# Substitutions in a minibinder against a nuclear transport factor 2 family protein

The target was a nuclear transport factor 2 family protein from Litorivivens sp. Its binding site combined one face of a helix near the N terminus with the adjacent strands, and an 88-residue minibinder met this surface with two helices. All structures and outcomes reported here were computed, not measured.

Target sequence: MDIIALFKAYAEAFELTYEDDDWSRLEPHFAPQACYLPGNGQTLNGREKVIAYLRDNVNKIDRRFDSRAPSLVDAAITDNQFKLTWRAEYKKEGLPDLVIGGLEIATFEDGRIVHLEDIYEPEVVAGFEWWMSEYGDRLV

Starting binder sequence: GLTGAERERNKEHARLYNAAALDALFHLLTMQQQARSPDDEADVAEMRALFREIDELAFQGDYSDEVAARVRRLSAEVDEVVARFRSR

Predicted structure:
Amino acid sequence: MDIIALFKAYAEAFELTYEDDDWSRLEPHFAPQACYLPGNGQTLNGREKVIAYLRDNVNKIDRRFDSRAPSLVDAAITDNQFKLTWRAEYKKEGLPDLVIGGLEIATFEDGRIVHLEDIYEPEVVAGFEWWMSEYGDRLV
Amino acid sequence: GLTGAERERNKEHARLYNAAALDALFHLLTMQQQARSPDDEADVAEMRALFREIDELAFQGDYSDEVAARVRRLSAEVDEVVARFRSR
Repeated sequence: MDIIALFKAYAEAFELTYEDDDWSRLEPHFAPQACYLPGNGQTLNGREKVIAYLRDNVNKIDRRFDSRAPSLVDAAITDNQFKLTWRAEYKKEGLPDLVIGGLEIATFEDGRIVHLEDIYEPEVVAGFEWWMSEYGDRLV
Repeated sequence: GLTGAERERNKEHARLYNAAALDALFHLLTMQQQARSPDDEADVAEMRALFREIDELAFQGDYSDEVAARVRRLSAEVDEVVARFRSR
């Protein structure tokens, strides 16, 4: 099982989906019973809930800013897992820049994601929550 | 604020930068797994440097035509390194 090729296909599909809002494109990349831990204490069980959460999160956060500049800081493969250290800088005119980042771990079985997890350092979570409490009402 | 033309340019260039960084990263990871010789390792090192430069430009978010042209040239260098690596 070629973990690099599998994650690459998922990442490319995600970028296309971000552009055209066609979230059904992600369905073949997830096992029907895929689980997503988005880093906020929730567990999303099942491919449909995982994709719905990703769509909703992009809509309520990423699309509300004027720009998003991602960075793929580092990546590693361990057994059937692809691990990506990432960050992104979000800009909105009139507001301070927001930088967030974390570790995403995708676990593959039979060529599909069975487990997706986002892990954030506590200070990143606190900084994001503070930023949203101070400026979130001004994201229109 | 941005004009409509500037917004469309920025969207196009953001797509270019993100695609370039992703492509370079996956070539780097694949080449790291496949490298067997000192010449292969030199290509891996060159790919790593190209990836880091592209990724930094993508993170800076400067969507001017000048930076976009630089990203396109770096992507061409990525393609050249991949071709050289594969030819062995």

Each variant was made from the best design so far, called the incumbent, and compared with it. All substitutions were in the binder, and the starting design was the first incumbent.

## Contacts along the two binder helices

The first variant carried A58→S in helix 2, where the alanine had only grazed target A69 and P70. Predicted binding stayed about the same, and the substitution was not kept. The serine formed a hydrogen bond to the backbone of target P70. A bond of this kind may gain little because it replaces bonds that both partners could make with water.

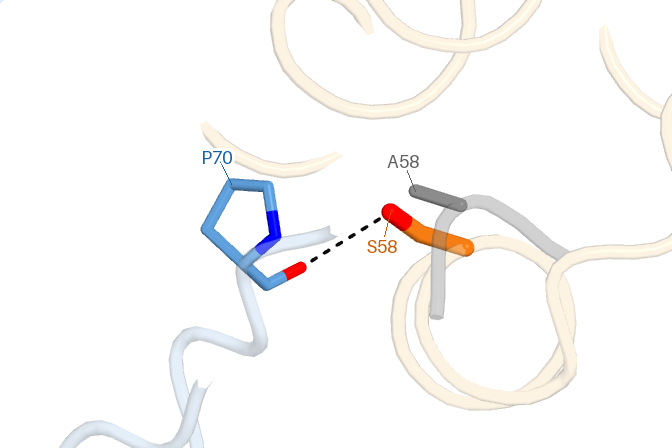
A58→S beside target P70, with the old side chain in gray, the new one in orange and the target in blue. Only one of the repeated predictions is pictured each time, with dashes for its possible hydrogen bonds; some don't hold up in repeat predictions, and the text doesn't count them.

F26→R and Q33→G were made together in helix 1. F26 had rested against target I4, F7, K8, A11 and F82, and Q33 against target I4. The pair was expected to weaken binding greatly and was discarded. The variant could not be placed on the target with confidence, so no new contacts could be assigned. Arginine may have been a poor match for a largely nonpolar patch beside a lysine, and glycine may have loosened the helix, but the two effects were not separated.

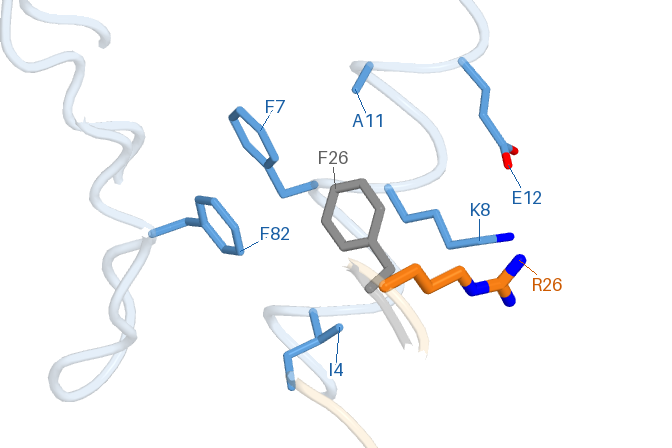
F26→R, laid onto the incumbent's pose, among target I4, F7, K8, A11, E12 and F82.

The next variant combined L29→E with F59→M. L29 had sat among target I4, A75, I77 and F82, while F59 had lain across target S71, R87, A88 and E89. The combination was a large loss for predicted binding and was dropped. No reliable bound arrangement emerged. Burying a carboxylate among four nonpolar residues would plausibly be costly, although removal of the flat ring at binder position 59 could also have contributed.

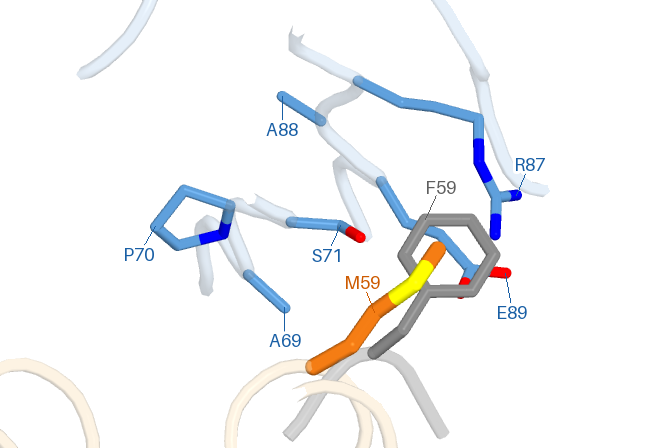
F59→M beside target A69, P70, S71, R87, A88 and E89.

F51→L replaced a helix 2 ring that had leaned on target L72. Modelled binding held roughly level, and the incumbent stayed. The leucine made no persistent contact with the target. The lost contact was probably a minor one, perhaps because binder L22, L25 and D55 also covered target L72.

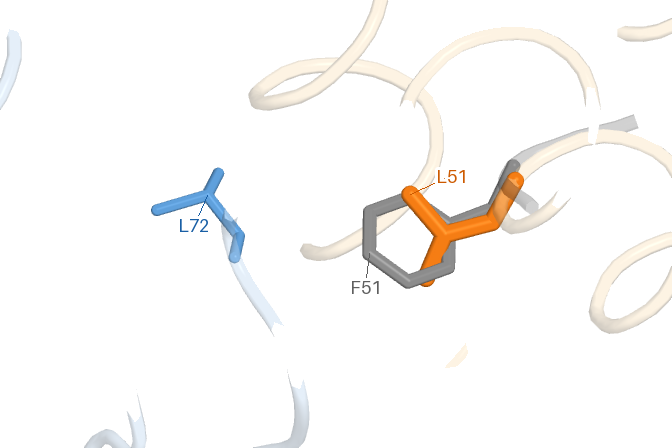
F51→L next to target L72.

A58→T returned to the alanine that had lightly touched target A69 and P70. It was expected to leave binding essentially as it was and was not adopted. The threonine touched the same two residues just as lightly, and binder N18 lost its contact with target P70. This edge of the site appeared tolerant of small changes.

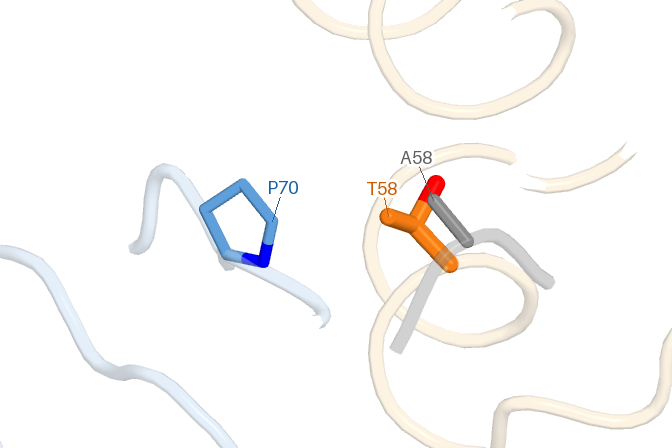
A58→T next to target P70.

## The polar contacts and the nonpolar patch

R15→W in helix 1 was paired with D55→P in helix 2. R15 had lain against target E19 and formed a salt bridge with it. D55 had contacted target S71 and L72, with hydrogen bonds to the serine and to the leucine's backbone. The pair was a loss for computed binding and was set aside.

W15 lay against target E15 and L16 instead, P55 had only a backbone hydrogen bond to target S71, and binder F51 gained a contact with target V73. Proline, which lacks a backbone amide hydrogen, may have strained helix 2. The tryptophan could also have been responsible.

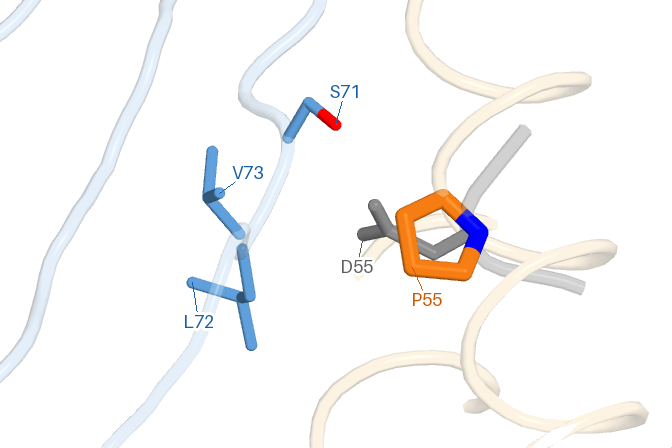
D55→P beside target S71, L72 and V73.

F26→W and L29→V changed residues on neighbouring turns of helix 1. F26 had touched target I4, F7, K8, A11 and F82, and L29 had touched target I4, A75, I77 and F82. Predicted binding fell sharply, and neither substitution was kept. W26 no longer contacted target A11 and V29 did not reach target F82, while binder F51 again picked up target V73. Both new side chains were hydrophobic, which suggested a problem of shape: the larger ring may have crowded the target helix, or the shorter valine may have left a gap.

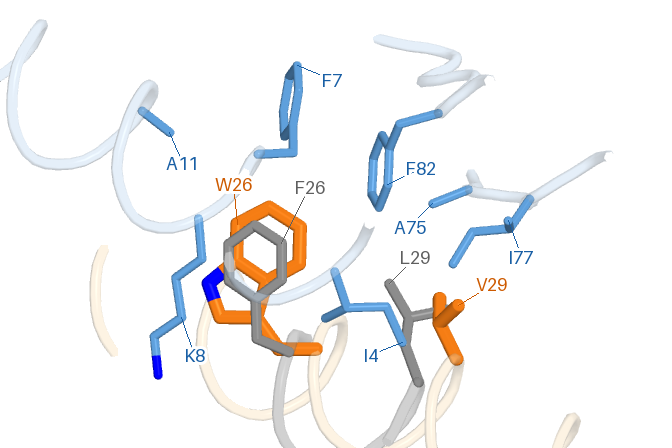
F26→W and L29→V among target I4, F7, K8, A11, A75, I77 and F82.

R15→H, made alone, replaced the arginine that had paired with target E19. It was expected to leave binding about the same, so the arginine stayed. The histidine only brushed target E19, and the salt bridge was gone. The bridge therefore seemed to contribute little, as is common for charge pairs that compete with water.

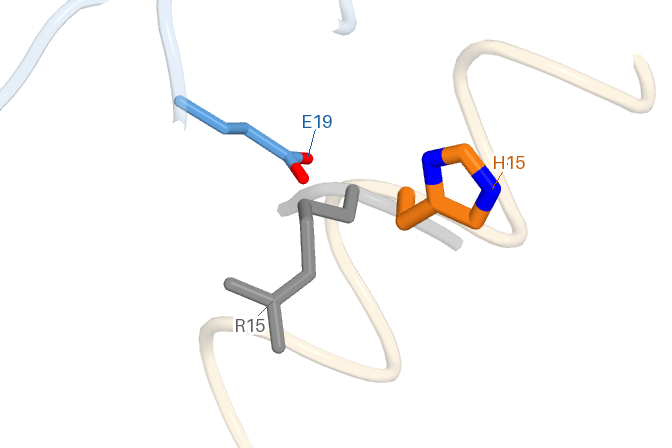
R15→H opposite target E19.

F26→W was next combined with A58→R. The phenylalanine had contacted target I4, F7, K8, A11 and F82, and the alanine had skimmed target A69 and P70. The variant was a large loss for modelled binding and was rejected.

W26 again lacked the contact with target A11. R58 lay against target P70 and S71 and formed a hydrogen bond to the backbone of that proline. Elsewhere, binder F59 reached target V99, and binder N18 lost target P70. Two large losses now shared W26, pointing to excess bulk at that position as a likely cause, although the tryptophan was never tested alone.

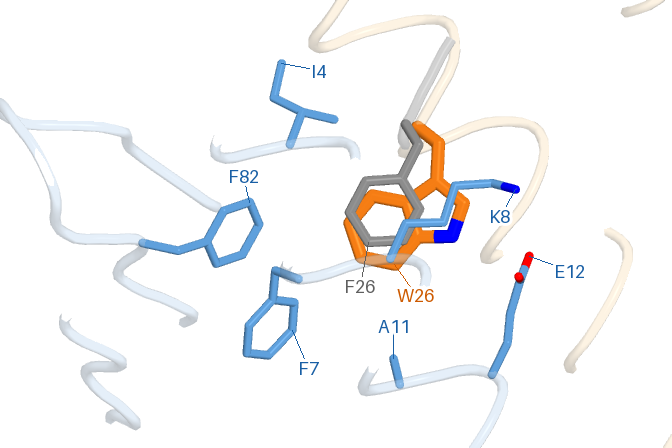
F26→W among target I4, F7, K8, A11, E12 and F82.

## Helix 2 and the target strands

D55→G removed the side chain of the aspartate that had contacted and hydrogen-bonded to target S71 and L72. Computed binding stayed about where it was, and the incumbent was retained. G55 made a backbone hydrogen bond to target S71, while binder F51 gained target V73 and binder F59 gained target V99. The aspartate appeared dispensable, possibly because the added packing offset its loss.

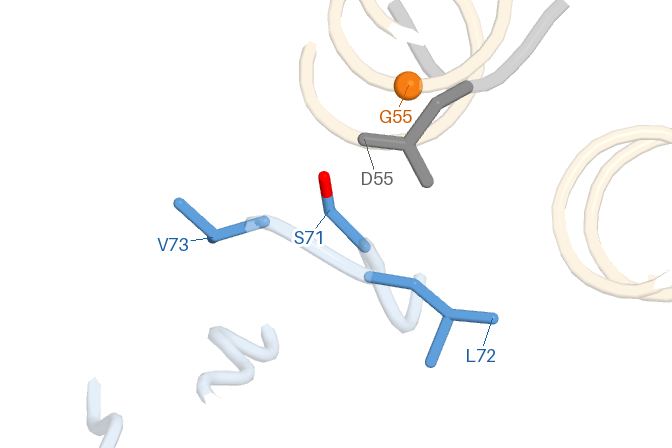
D55→G beside target S71, L72 and V73.

F59→W enlarged the ring that had lain across target S71, R87, A88 and E89. It was expected to improve binding, and this variant became the incumbent. The tryptophan kept all four contacts and added target V99. A broader aromatic face probably covered the strands more fully, including the nonpolar stems of the charged side chains. Reaching target V99 was not a sufficient explanation, since that contact had appeared in earlier variants without a net gain.

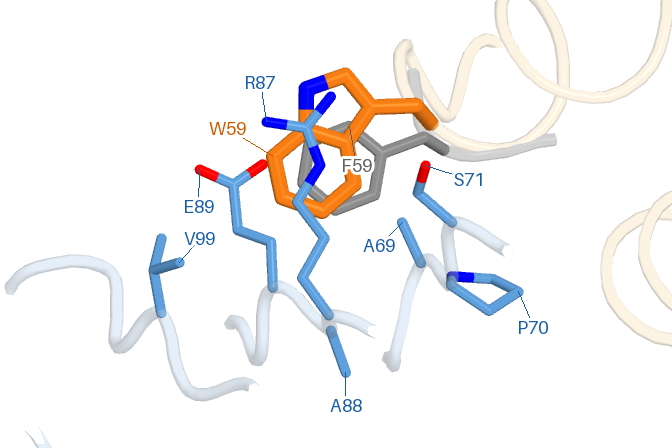
F59→W with target A69, P70, S71, R87, A88, E89 and V99.

D55→M was made in the design carrying W59, where the aspartate had rested on target S71 and formed hydrogen bonds to it and to the backbone of target L72. The substitution was a large loss for predicted binding and was not kept. Methionine touched both target residues but made neither hydrogen bond. Because glycine had been tolerated, loss of the carboxylate alone was an unlikely cause. The longer nonpolar side chain may have crowded the strand or covered polar groups without giving them a partner.

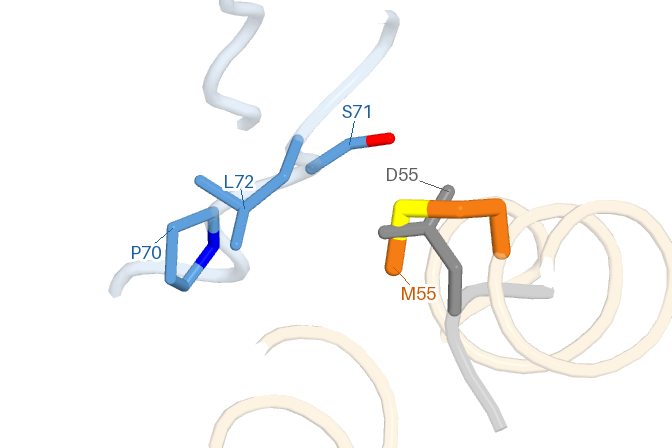
D55→M beside target P70, S71 and L72.

P38→G and W59→Y were then made together in helix 2. P38 had made no lasting contact with the target, whereas W59 had covered target S71, R87, A88, E89 and V99. Modelled binding went up, and both substitutions passed into the new incumbent.

G38 likewise had no steady partner, and Y59 kept the tryptophan's contacts except target V99, so the contacts did not explain the gain. A ring bearing a hydroxyl may have suited this partly polar surface, or replacing the proline may have let helix 2 settle differently. Neither substitution could be credited alone.

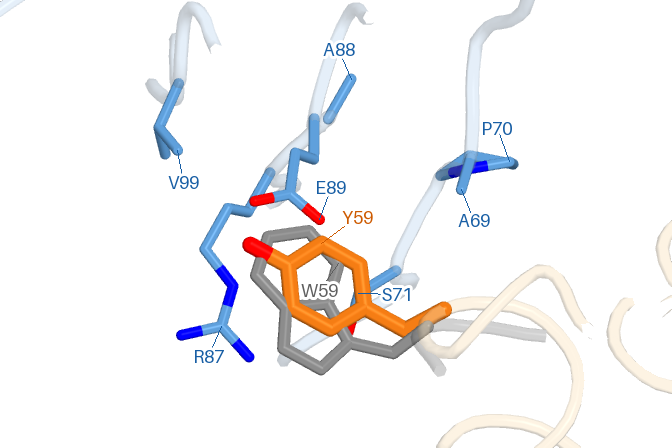
W59→Y with target A69, P70, S71, R87, A88, E89 and V99.

## The target helix and the rim of the site

F26→A cut back the helix 1 ring, which in this incumbent had touched target I4, F7, K8 and F82. It was expected to strengthen binding and was carried forward with G38 and Y59.

The alanine touched only target K8, but binder L22 now also lay against that lysine, and binder D23 formed a salt bridge with it. A small side chain probably left room for the lysine to settle against helix 1. This reading agreed with the losses in variants carrying arginine or tryptophan at position 26, and it suggested that a residue with many contacts can still obstruct its neighbours.

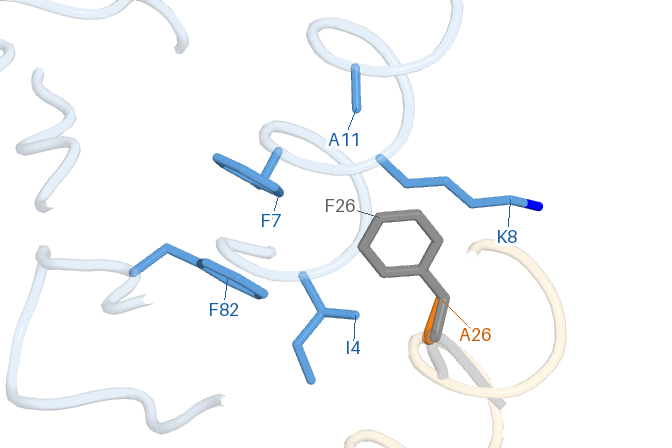
F26→A among target I4, F7, K8, A11 and F82.

E56→Q removed the charge from a helix 2 residue that had made only glancing contact with target R87. It was about neutral for predicted binding, and the glutamate stayed. The glutamine had no consistent contact with the target. The opposite charges had not formed a salt bridge, so there was probably little to lose.

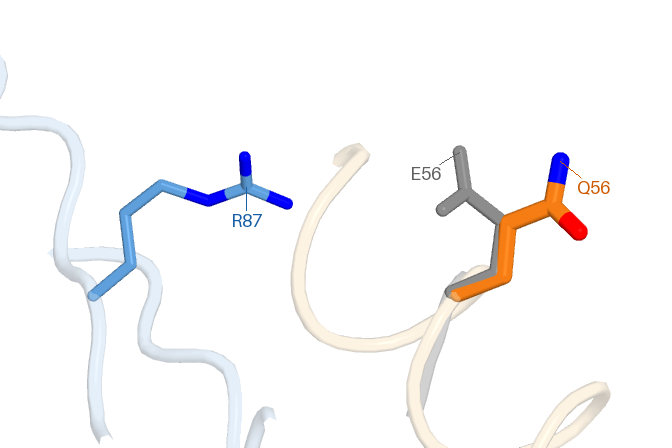
E56→Q near target R87.

Y63→I changed a binder loop residue that had just reached target R68 and A69. Computed binding went down, and the tyrosine was retained. The isoleucine made no stable contact with the target, and binder A26 lost its contact with target K8. The tyrosine's faint contacts hardly accounted for the decline. The change at helix 1 suggested that the loop residue may have helped set the binder's shape or seating.

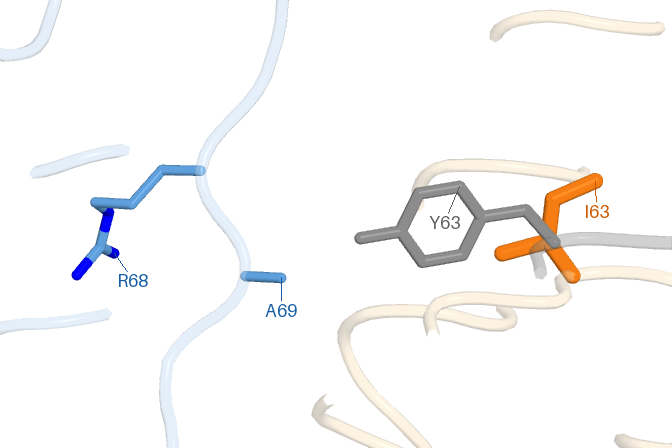
Y63→I near target R68 and A69.

## The complete interface

The best design overall differed from the start by F26→A, P38→G and F59→Y, the last reached by way of tryptophan. It was predicted to bind far better than the starting design, and its interface was modelled with confidence.

Final binder sequence: GLTGAERERNKEHARLYNAAALDALAHLLTMQQQARSGDDEADVAEMRALFREIDELAYQGDYSDEVAARVRRLSAEVDEVVARFRSR

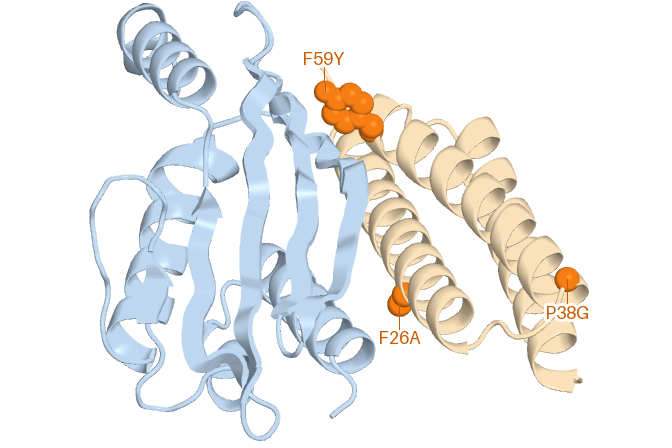
The whole final complex, with the target in pale blue, the binder in pale orange and the side chains that differ from the start as orange spheres.

On binder helix 1, the predictions favored a row of nonpolar side chains with a small residue beside them. L22 lay against target K8, A11 and L72, L25 against target L72 and A75, and L29 among target I4, A75, I77 and F82, although none of these leucines was varied alone. Alanine was preferred at position 26, with binder D23 supplying an acidic partner for target K8. Binder N18 added a hydrogen bond to target E15, while the salt bridge from binder R15 to target E19 appeared optional.

On helix 2, the predictions favored an aromatic ring with a polar group at position 59, lying across target S71 and R87 to E89: tryptophan, or tyrosine together with G38. Position 55 accepted aspartate or glycine, each hydrogen-bonded to target S71. Positions 51, 56 and 58 tolerated the modest changes tried, and tyrosine was preferred to isoleucine at loop position 63.

The predictions argued against bulky side chains at binder position 26 and methionine at 55. On the weaker evidence of paired substitutions, they also disfavored a charged or shorter residue at 29, loss of the ring at 59, tryptophan at 15, glycine at 33 and proline at 55.